# Designing a minibinder against ClpS

This site on ClpS, the ATP-dependent Clp protease adapter protein from Alphaproteobacteria, posed a problem of mixed chemistry. Its largely helical surface set methionine, leucine, isoleucine and valine among acids, histidines and an arginine. A binder had to cover the greasy side chains without leaving their polar neighbours buried and unpaired.

Target sequence: MTDPTTPSPPDDGGEAGIAVKTKPRTQRPPLYKVLLLNDDFTPMEFVVHILERLFGMTHAQAIEIMLTVHRKGVAVVGVFSHEIAETKVAQVMELARRQQHPLQCTMEKE

Starting binder sequence: SRAREFARELFEGIARMVRADRRAGREVPEADLRKFRKLYRKASPEHAGLTFDEFLRRLEAAV

Predicted structure:
């Protein structure tokens, strides 16, 4: 079984000169910001709860991020690999819809 | 009550944000203060006793 865990051919990395050619050219997979958008109808406590439960924030951190969402219209609530970011967005959206809140969550490449 | 506890935590969060902006030399935009006032009223079933303006004044007076 050929190992697919060695992504990208290991080739020169540019800045480090030509010292080693065992690494792929693309060394880091892209990361994605998960973004929470403001609305006037989702309860503040629900937003705080989601931030604690799904993003591991302390209560004080969750309050601060929730306030940032209201103040700026959007806040970054986490940075993850593509698959994990997609899962987080889906979890937020499912919980919000289950409680019939209009809360929106998206993601974008960092 | 739980509502009162949340309101207190929210007010402390607002206080931290306002103080941080002011210490960094950033003026808190009136639009942002209007948003905080709205959240303040929404969170406090007893807000008739302490207005948002009084709350802000106490933040400035704290040493």
């Amino acid at each position: 079984m050929t190992d697919p865990t060695t992504p990208s051919p290991p080739d020169d990395g540019g800045e480090a000169g030509i010292a080693v050619k065992t690494k792929p050219r693309t060394q880091r997979p892209p990361l994605y910001k998960v973004l929470l958008l403001n609305d006037d109808f989702t309860p503040m406590e629900f937003v705080v709860h989601i931030l604690e439960r799904l993003f591991g924030m302390t209560h004080a951190q969750a309050i601060e991020i929730m306030l940032t969402v209201h103040r700026k219209g959007v806040a970054v609530v986490g940075v993850f690999s593509h698959e994990i970011a997609e899962t987080k967005v889906a979890q937020v959206m499912e919980l919000a819809r289950r409680q019939q809140h209009p809360l929106q969550c998206t993601m974008e490449k960092e | 009550s739980r509502a009162r506890e949340f309101a207190r935590e929210l007010f402390e969060g607002i206080a931290r944000m306002v103080r941080a902006d002011r210490r960094a030399g950033r003026e808190v935009p009136e639009a942002d203060l209007r948003k905080f006032r709205k959240l303040y009223r929404k969170a406090s079933p007893e807000h008739a006793g302490l207005t948002f303006d009084e709350f802000l004044r106490r933040l400035e007076a704290a040493v």

All structures and binding outcomes here came from computation, and none was measured. In the 63-residue starting binder, F6, L10, I14 and M17 of helix 1 lay across a patch that included target M44 and L67, while helix 2 met target D40, M44, H70 and R71. Each candidate was made by swapping binder residues in the best design so far, called the template.

## Candidate 1

Swapping G to M at position 13, D to W at position 21 and K to Y at position 42 was predicted to weaken binding greatly. In the template, binder G13 grazed target I63 and L67, D21 formed a salt bridge with target R71, and K42 lay against target M44. The candidate could not be placed reliably, so crowding and lost charge pairing were only possible explanations.

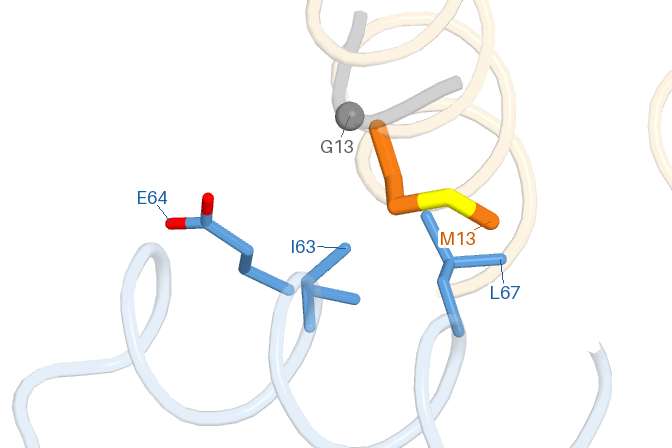
G to M at position 13, overlaid on the template's pose, with the old side chain gray, the new one orange and target I63, E64 and L67 blue. In every panel, a dashed line is a polar contact in that particular model; the text goes by what most predictions agree on, which may be fewer bonds.

## Candidate 2

Incorporating R to Q at position 16, L to I at position 39 and A to Q at position 43 sharply reduced predicted affinity. Binder Q16 lost arginine's faint contact with target A60, I39 still met target M44 and H70, and Q43 settled against M44. Binder F36, however, left target L67. Isoleucine branches closer to the backbone than leucine and may have disturbed helix 2, although no swap was isolated.

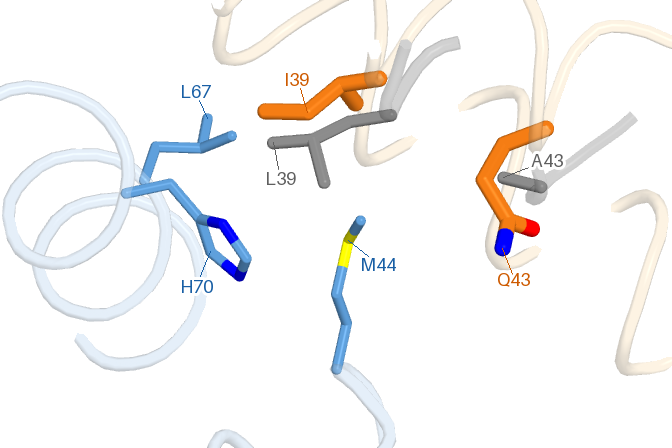
L to I at position 39 and A to Q at position 43, with target M44, L67 and H70.

## Candidate 3

Introducing F to Y at position 6, G to Q at position 13 and M to K at position 17 greatly lowered the binder's computed affinity. Binder F6 had covered target M44, E45, V48 and I63, while M17 rested on target L67 and G13 skimmed it. No dependable complex emerged. All the swaps added polar groups to helix 1, plausibly making its face costlier to bury.

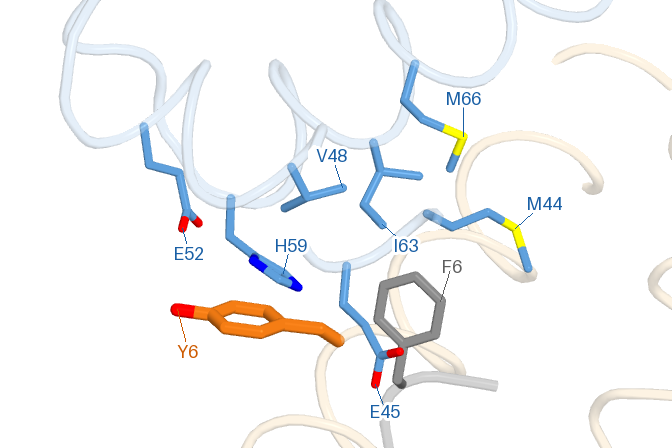
F to Y at position 6, overlaid on the template's pose, with target M44, E45, V48, E52, H59, I63 and M66.

## Candidate 4

Swapping K to I at position 35, K to R at position 38 and L to I at position 50 improved predicted binding. Binder K35 had touched target R71 and hydrogen-bonded to its backbone, whereas I35 lay against both H70 and R71. Binder R38 kept the salt bridge to target D40, and loop residue I50 made no lasting contact. Binder M17 also reached target E64, while D21 lost its pairing with target R71. Better nonpolar packing may have outweighed the lost polar bonds. This candidate became the template.

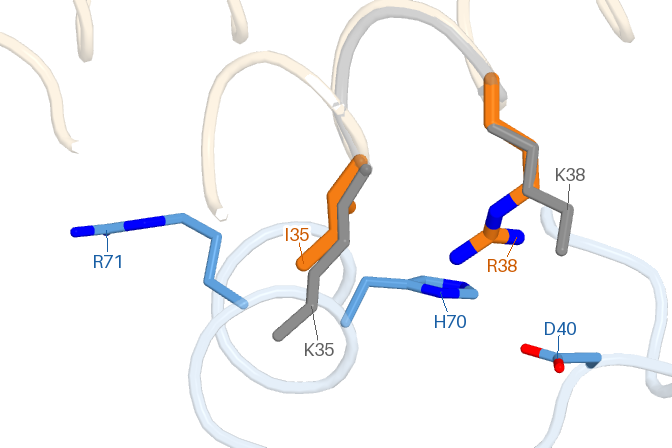
K to I at position 35 and K to R at position 38, with target D40, H70 and R71.

## Candidate 5

Incorporating E to Q at position 9, F to Y at position 36 and A to R at position 61 boosted modelled affinity. Binder Q9 preserved the hydrogen bond to target H59, Y36 kept target R71 but released L67, and R61 in helix 3 had no regular target partner. These contacts did not explain the gain. All three swaps passed into the template.

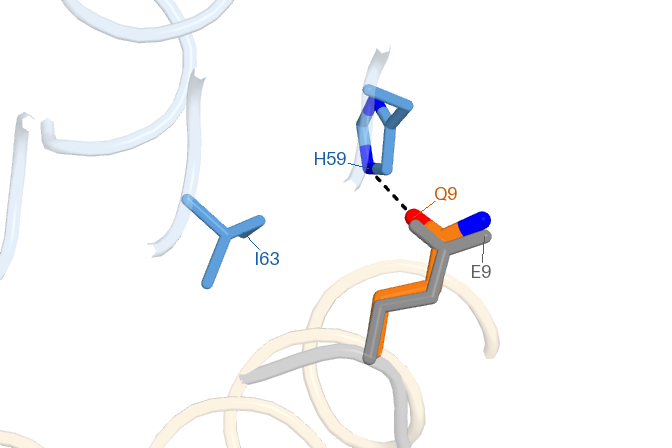
E to Q at position 9, with target H59 and I63.

## Candidate 6

Introducing M to L at position 17, Y to F at position 36 and L to F at position 39 lowered predicted affinity steeply. Binder L17 held target L67 but lost E64. Other contacts grew: binder F36 regained target L67, F39 added target M66 and L67, and L10 reached target I63. Broader contact was thus no guarantee of a better design, perhaps because the new shapes fitted less comfortably.

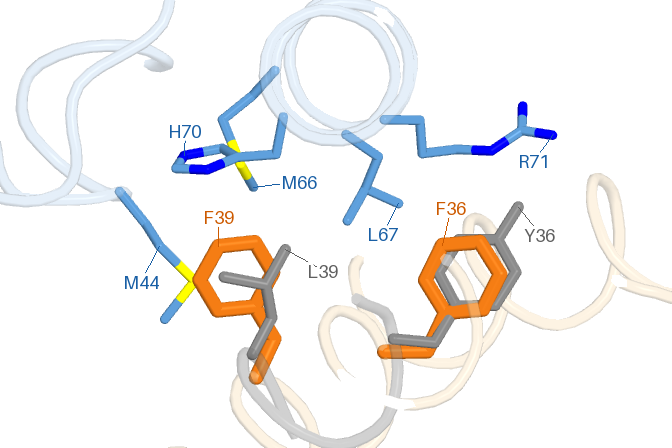
L to F at position 39 and Y to F at position 36, with target M44, M66, L67, H70 and R71.

## Candidate 7

Swapping Q to E at position 9 and E to D at position 46 greatly weakened computed binding. Binder position 9 lost its hold on target H59, M17 left target E64, and I35 left target R71. Loop position 46 had no persistent contact before or after. Since glutamate had bonded to target H59 in earlier templates, its charge alone was an unlikely cause.

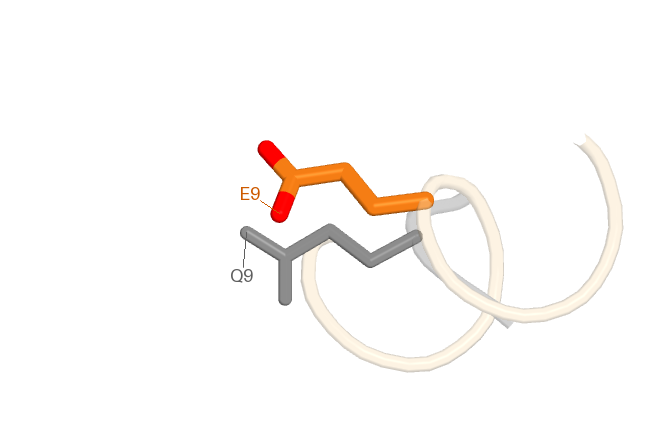
Q to E at position 9, with the old binder overlaid on the new pose and no target residue near enough to draw.

## Candidate 8

Incorporating D to W at position 32 and L to N at position 39 was expected to reduce affinity severely. Binder D32 had paired with target R71, and L39 had covered target M44 and H70. The new binding arrangement was uncertain. Tryptophan cannot form a salt bridge and asparagine offers little greasy surface, so either could have contributed.

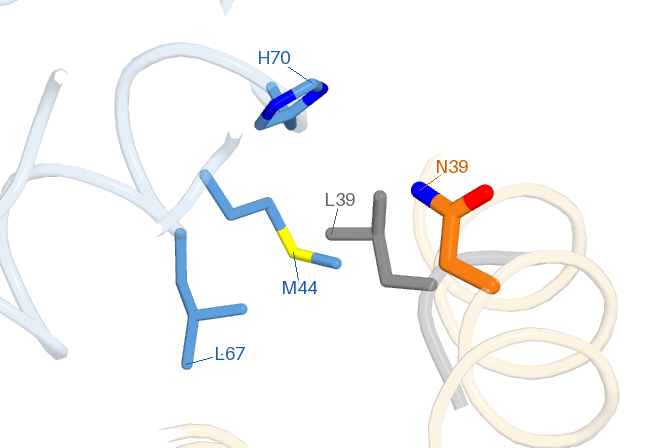
L to N at position 39, overlaid on the template's pose, with target M44, L67 and H70.

## Candidate 9

Introducing Q to S at position 9, D to Q at position 32 and L to V at position 39 lowered modelled affinity by a wide margin. Binder S9 still hydrogen-bonded to target H59 but leaned on I63. Binder Q32 replaced the salt bridge to target R71 with a hydrogen bond, V39 fell short of target H70, and M17 traded target E64 for R71. A looser grip by helix 2 was a reasonable inference.

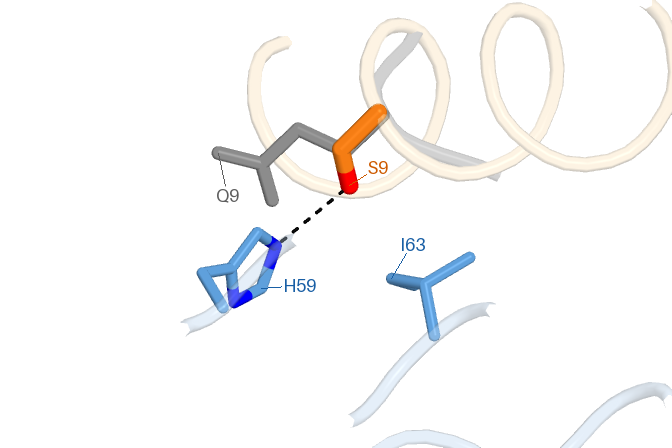
Q to S at position 9, with target H59 and I63.

## Candidate 10

Swapping Q to E at position 9 and R to W at position 37 improved computed binding. Binder E9 engaged target H59 as glutamine had, and neither residue at position 37 held the target. Elsewhere, binder R2 gained a salt bridge to target E45, Y36 reached target L67, and F6 lost target I63. The same swap at position 9 had fared badly in candidate 7, suggesting that the accompanying swap mattered, possibly by altering how the helices sat. This candidate became the template.

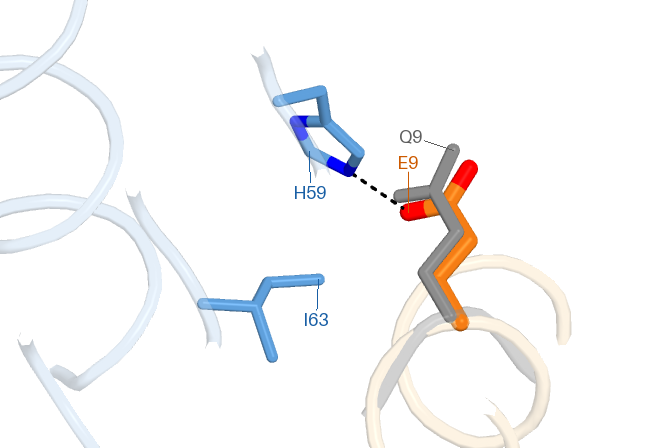
Q to E at position 9, with target H59 and I63.

## Candidate 11

Incorporating G to V at position 13, M to S at position 17 and I to H at position 35 strongly reduced predicted affinity. Binder V13 pressed against target I63, but S17 lost target E64 and L67, and H35 lost target H70 and R71. The binder shifted, and its R2 parted from target E45. Valine may have acted as a wedge while the other swaps removed nonpolar support.

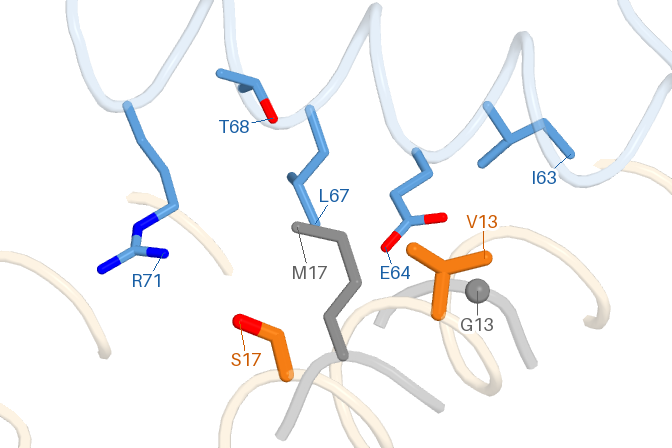
G to V at position 13 and M to S at position 17, with target I63, E64, L67, T68 and R71.

## Candidate 12

Introducing F to M at position 6, L to Y at position 10 and M to H at position 17 drastically lowered expected affinity. The original residues had formed a nonpolar stripe along helix 1, spanning target M44, V48 and L67. Changing its shape and polarity probably spoiled the fit, but no trustworthy placement was available to show how.

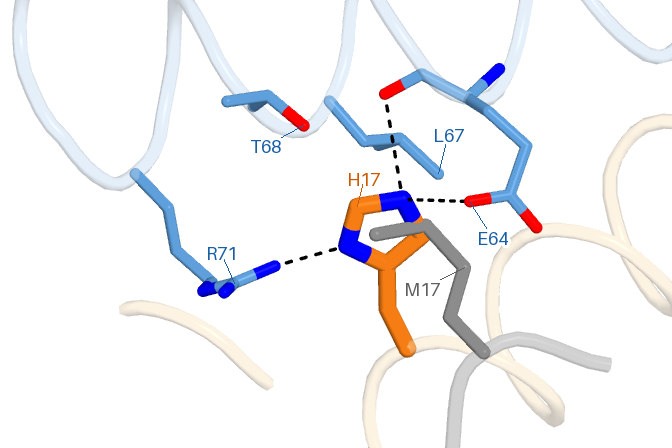
M to H at position 17, with target E64, L67, T68 and R71.

## Candidate 13

Swapping E to Q at position 9, I to T at position 35 and Y to F at position 36 had essentially no effect on predicted binding. Binder Q9 retained target H59, and F36 retained target L67 and R71, suggesting that the charge and hydroxyl were dispensable here. Binder T35 kept only target H70 and F6 lost target V48, perhaps offset by binder D21 pairing again with target R71. The template stayed unchanged.

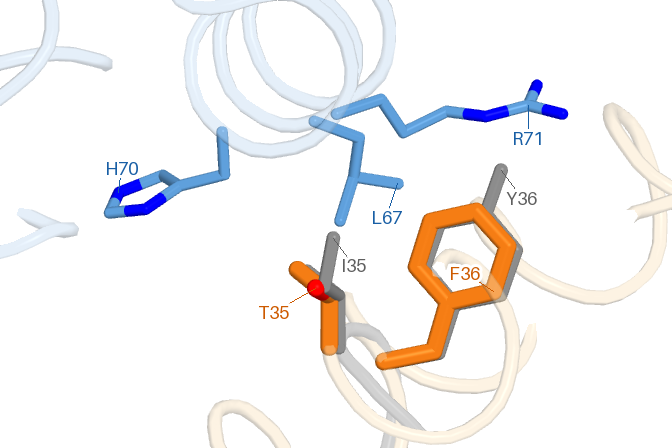
Y to F at position 36 and I to T at position 35, with target L67, H70 and R71.

## Candidate 14

Incorporating I to F at position 14, D to Y at position 32 and I to S at position 35 greatly reduced computed affinity. Binder I14 had touched target L67, D32 had paired with target R71, and I35 had covered target H70 and R71. The resulting complex was too uncertain to interpret, though stripping both charge and packing from around that arginine could have hurt.

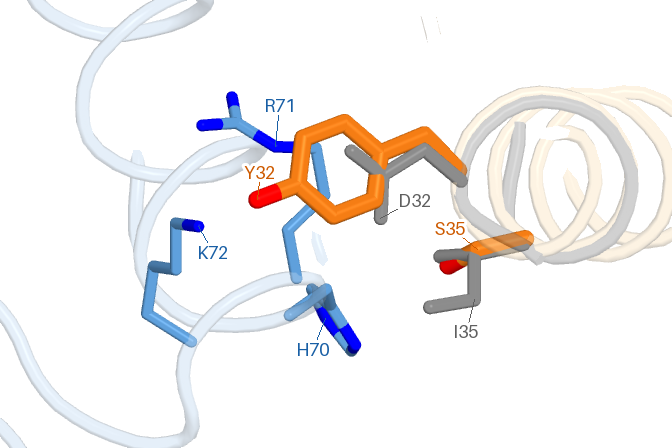
D to Y at position 32 and I to S at position 35, overlaid on the template's pose, with target H70, R71 and K72.

## Candidate 15

Introducing L to I at position 10, R to E at position 16 and D to L at position 32 lowered predicted affinity. Binder I10 kept target L67 but lost M44. Binder E16 gave up arginine's salt bridge to target E64, and L32 touched target R71 without balancing its charge. Among other changes, binder R2 separated from target E45. Poorer charge matching and reduced packing probably both contributed.

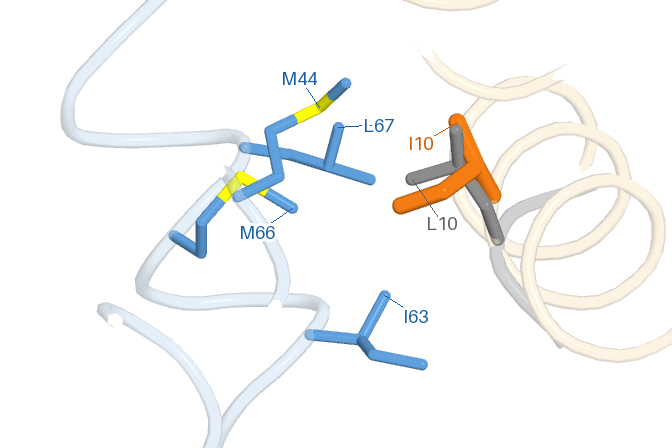
L to I at position 10, with target M44, I63, M66 and L67.

## Candidate 16

Swapping F to L at position 6, D to E at position 32 and A to E at position 43 weakened modelled binding. Binder L6 no longer reached target V48, while E32 preserved the salt bridge to target R71. Binder E43 moved against target M44 as binder L39 and K42 left it. An acid was presumably a poorer cover for methionine.

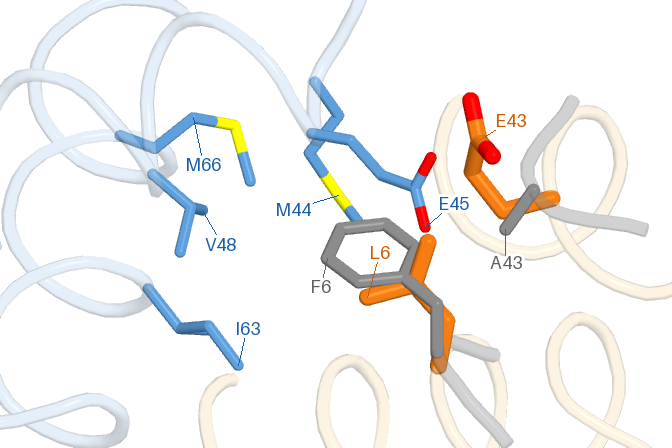
F to L at position 6 and A to E at position 43, with target M44, E45, V48, I63 and M66.

## Candidate 17

Incorporating I to Y at position 14 and L to F at position 39 sharply reduced expected affinity. Binder I14 had rested on target L67, and L39 on target M44 and H70. The candidate had no well-defined position on the target. Together with candidate 6, this hinted that phenylalanine was too bulky at position 39, though neither tested it alone.

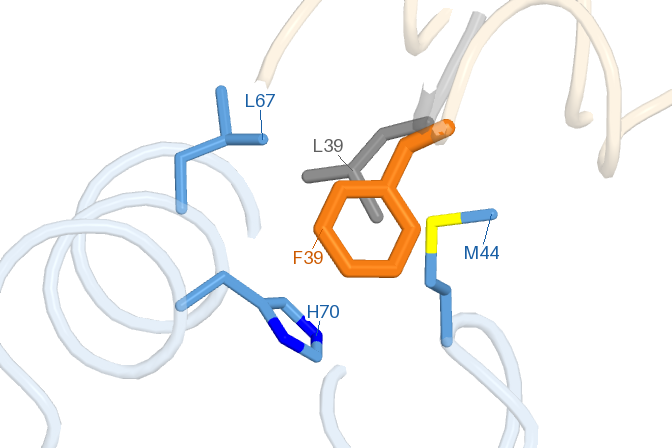
L to F at position 39, with target M44, L67 and H70.

## Candidate 18

Introducing F to Y at position 6 and D to Q at position 32 lowered computed affinity for the target. Binder Y6 kept target M44 and E45 but lost V48, and neutral Q32 touched target R71 without a salt bridge. Binder R2 also lost target E45, and I35 lost target R71. Both ends of the interface appeared to loosen.

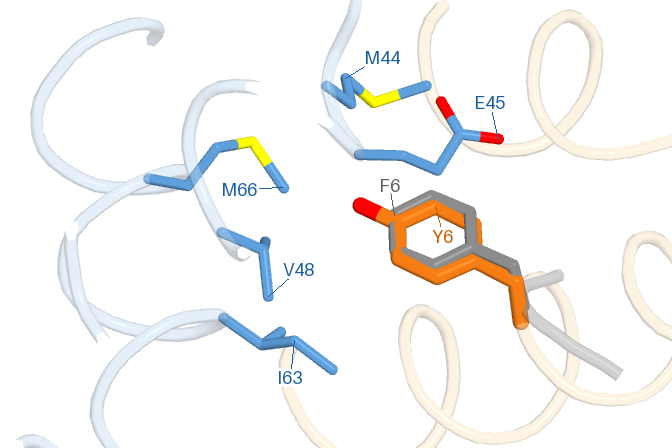
F to Y at position 6, with target M44, E45, V48, I63 and M66.

## Candidate 19

Swapping E to D at position 9, Y to F at position 36 and L to H at position 39 left predicted binding about the same. Binder D9 and F36 kept their predecessors' contacts. Binder H39 covered target M44 and H70 and hydrogen-bonded to the latter, which may have compensated for burying a polar ring. Binder D21 regained target R71, while binder R2, I35 and K42 lost links to target E45, R71 and D40, respectively. The swaps were not carried forward.

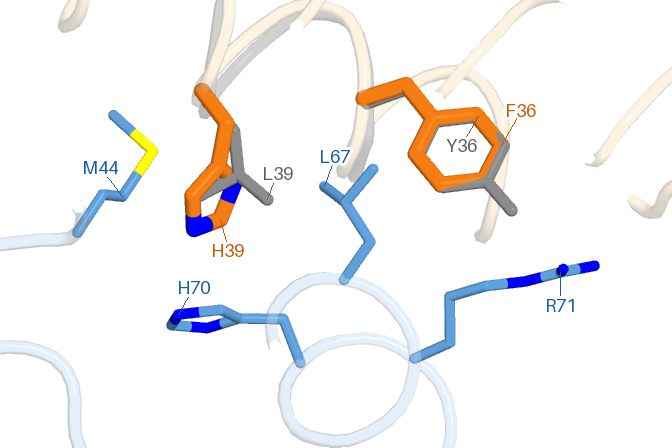
L to H at position 39 and Y to F at position 36, with target M44, L67, H70 and R71.

## The final design

Candidate 10 was the best overall, with a confidently modelled interface and far better predicted binding than the start. It carried the new residues I35, Y36, W37, R38, I50 and R61, with position 9 back at glutamate.

Final binder sequence: SRAREFARELFEGIARMVRADRRAGREVPEADLRIYWRLYRKASPEHAGITFDEFLRRLERAV

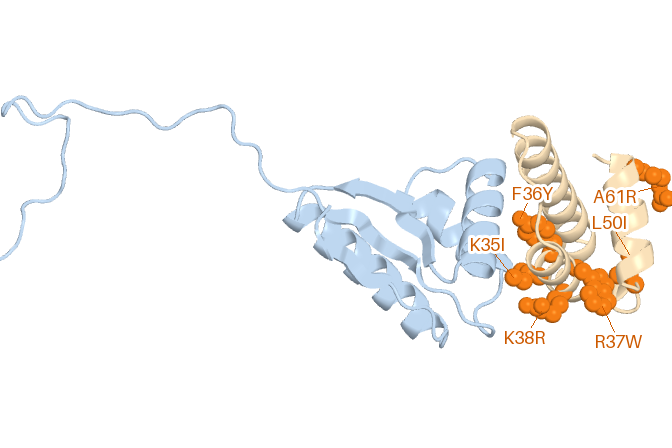
The final complex, with the target pale blue, the binder pale orange and side chains that differ from the start as orange spheres.

## What this target wanted from a binder

Because swaps came in groups, preferences at single positions remained inferences. The predictions favored a nonpolar stripe on helix 1, with binder F6 over target M44, E45 and V48, and binder L10, I14 and M17 around target L67. On helix 2, they favored isoleucine at position 35 beside target H70 and R71, tyrosine or phenylalanine at 36, and leucine at 39 against target M44 and H70. Threonine at 35 and histidine at 39 were tolerated.

Around this core, they favored complementary charges: binder D32 with target R71, binder R2 with target E45, and binder R16 with target E64. Position 9 suited a hydrogen-bonding partner for target H59, such as glutamate, glutamine or aspartate. Binder K42 covered target M44 and bonded to the backbone of target D40.

The predictions disfavored candidates that enlarged binder G13, replaced any of the helix 1 stripe, removed the acid at position 32, or put phenylalanine, isoleucine, valine or asparagine at position 39.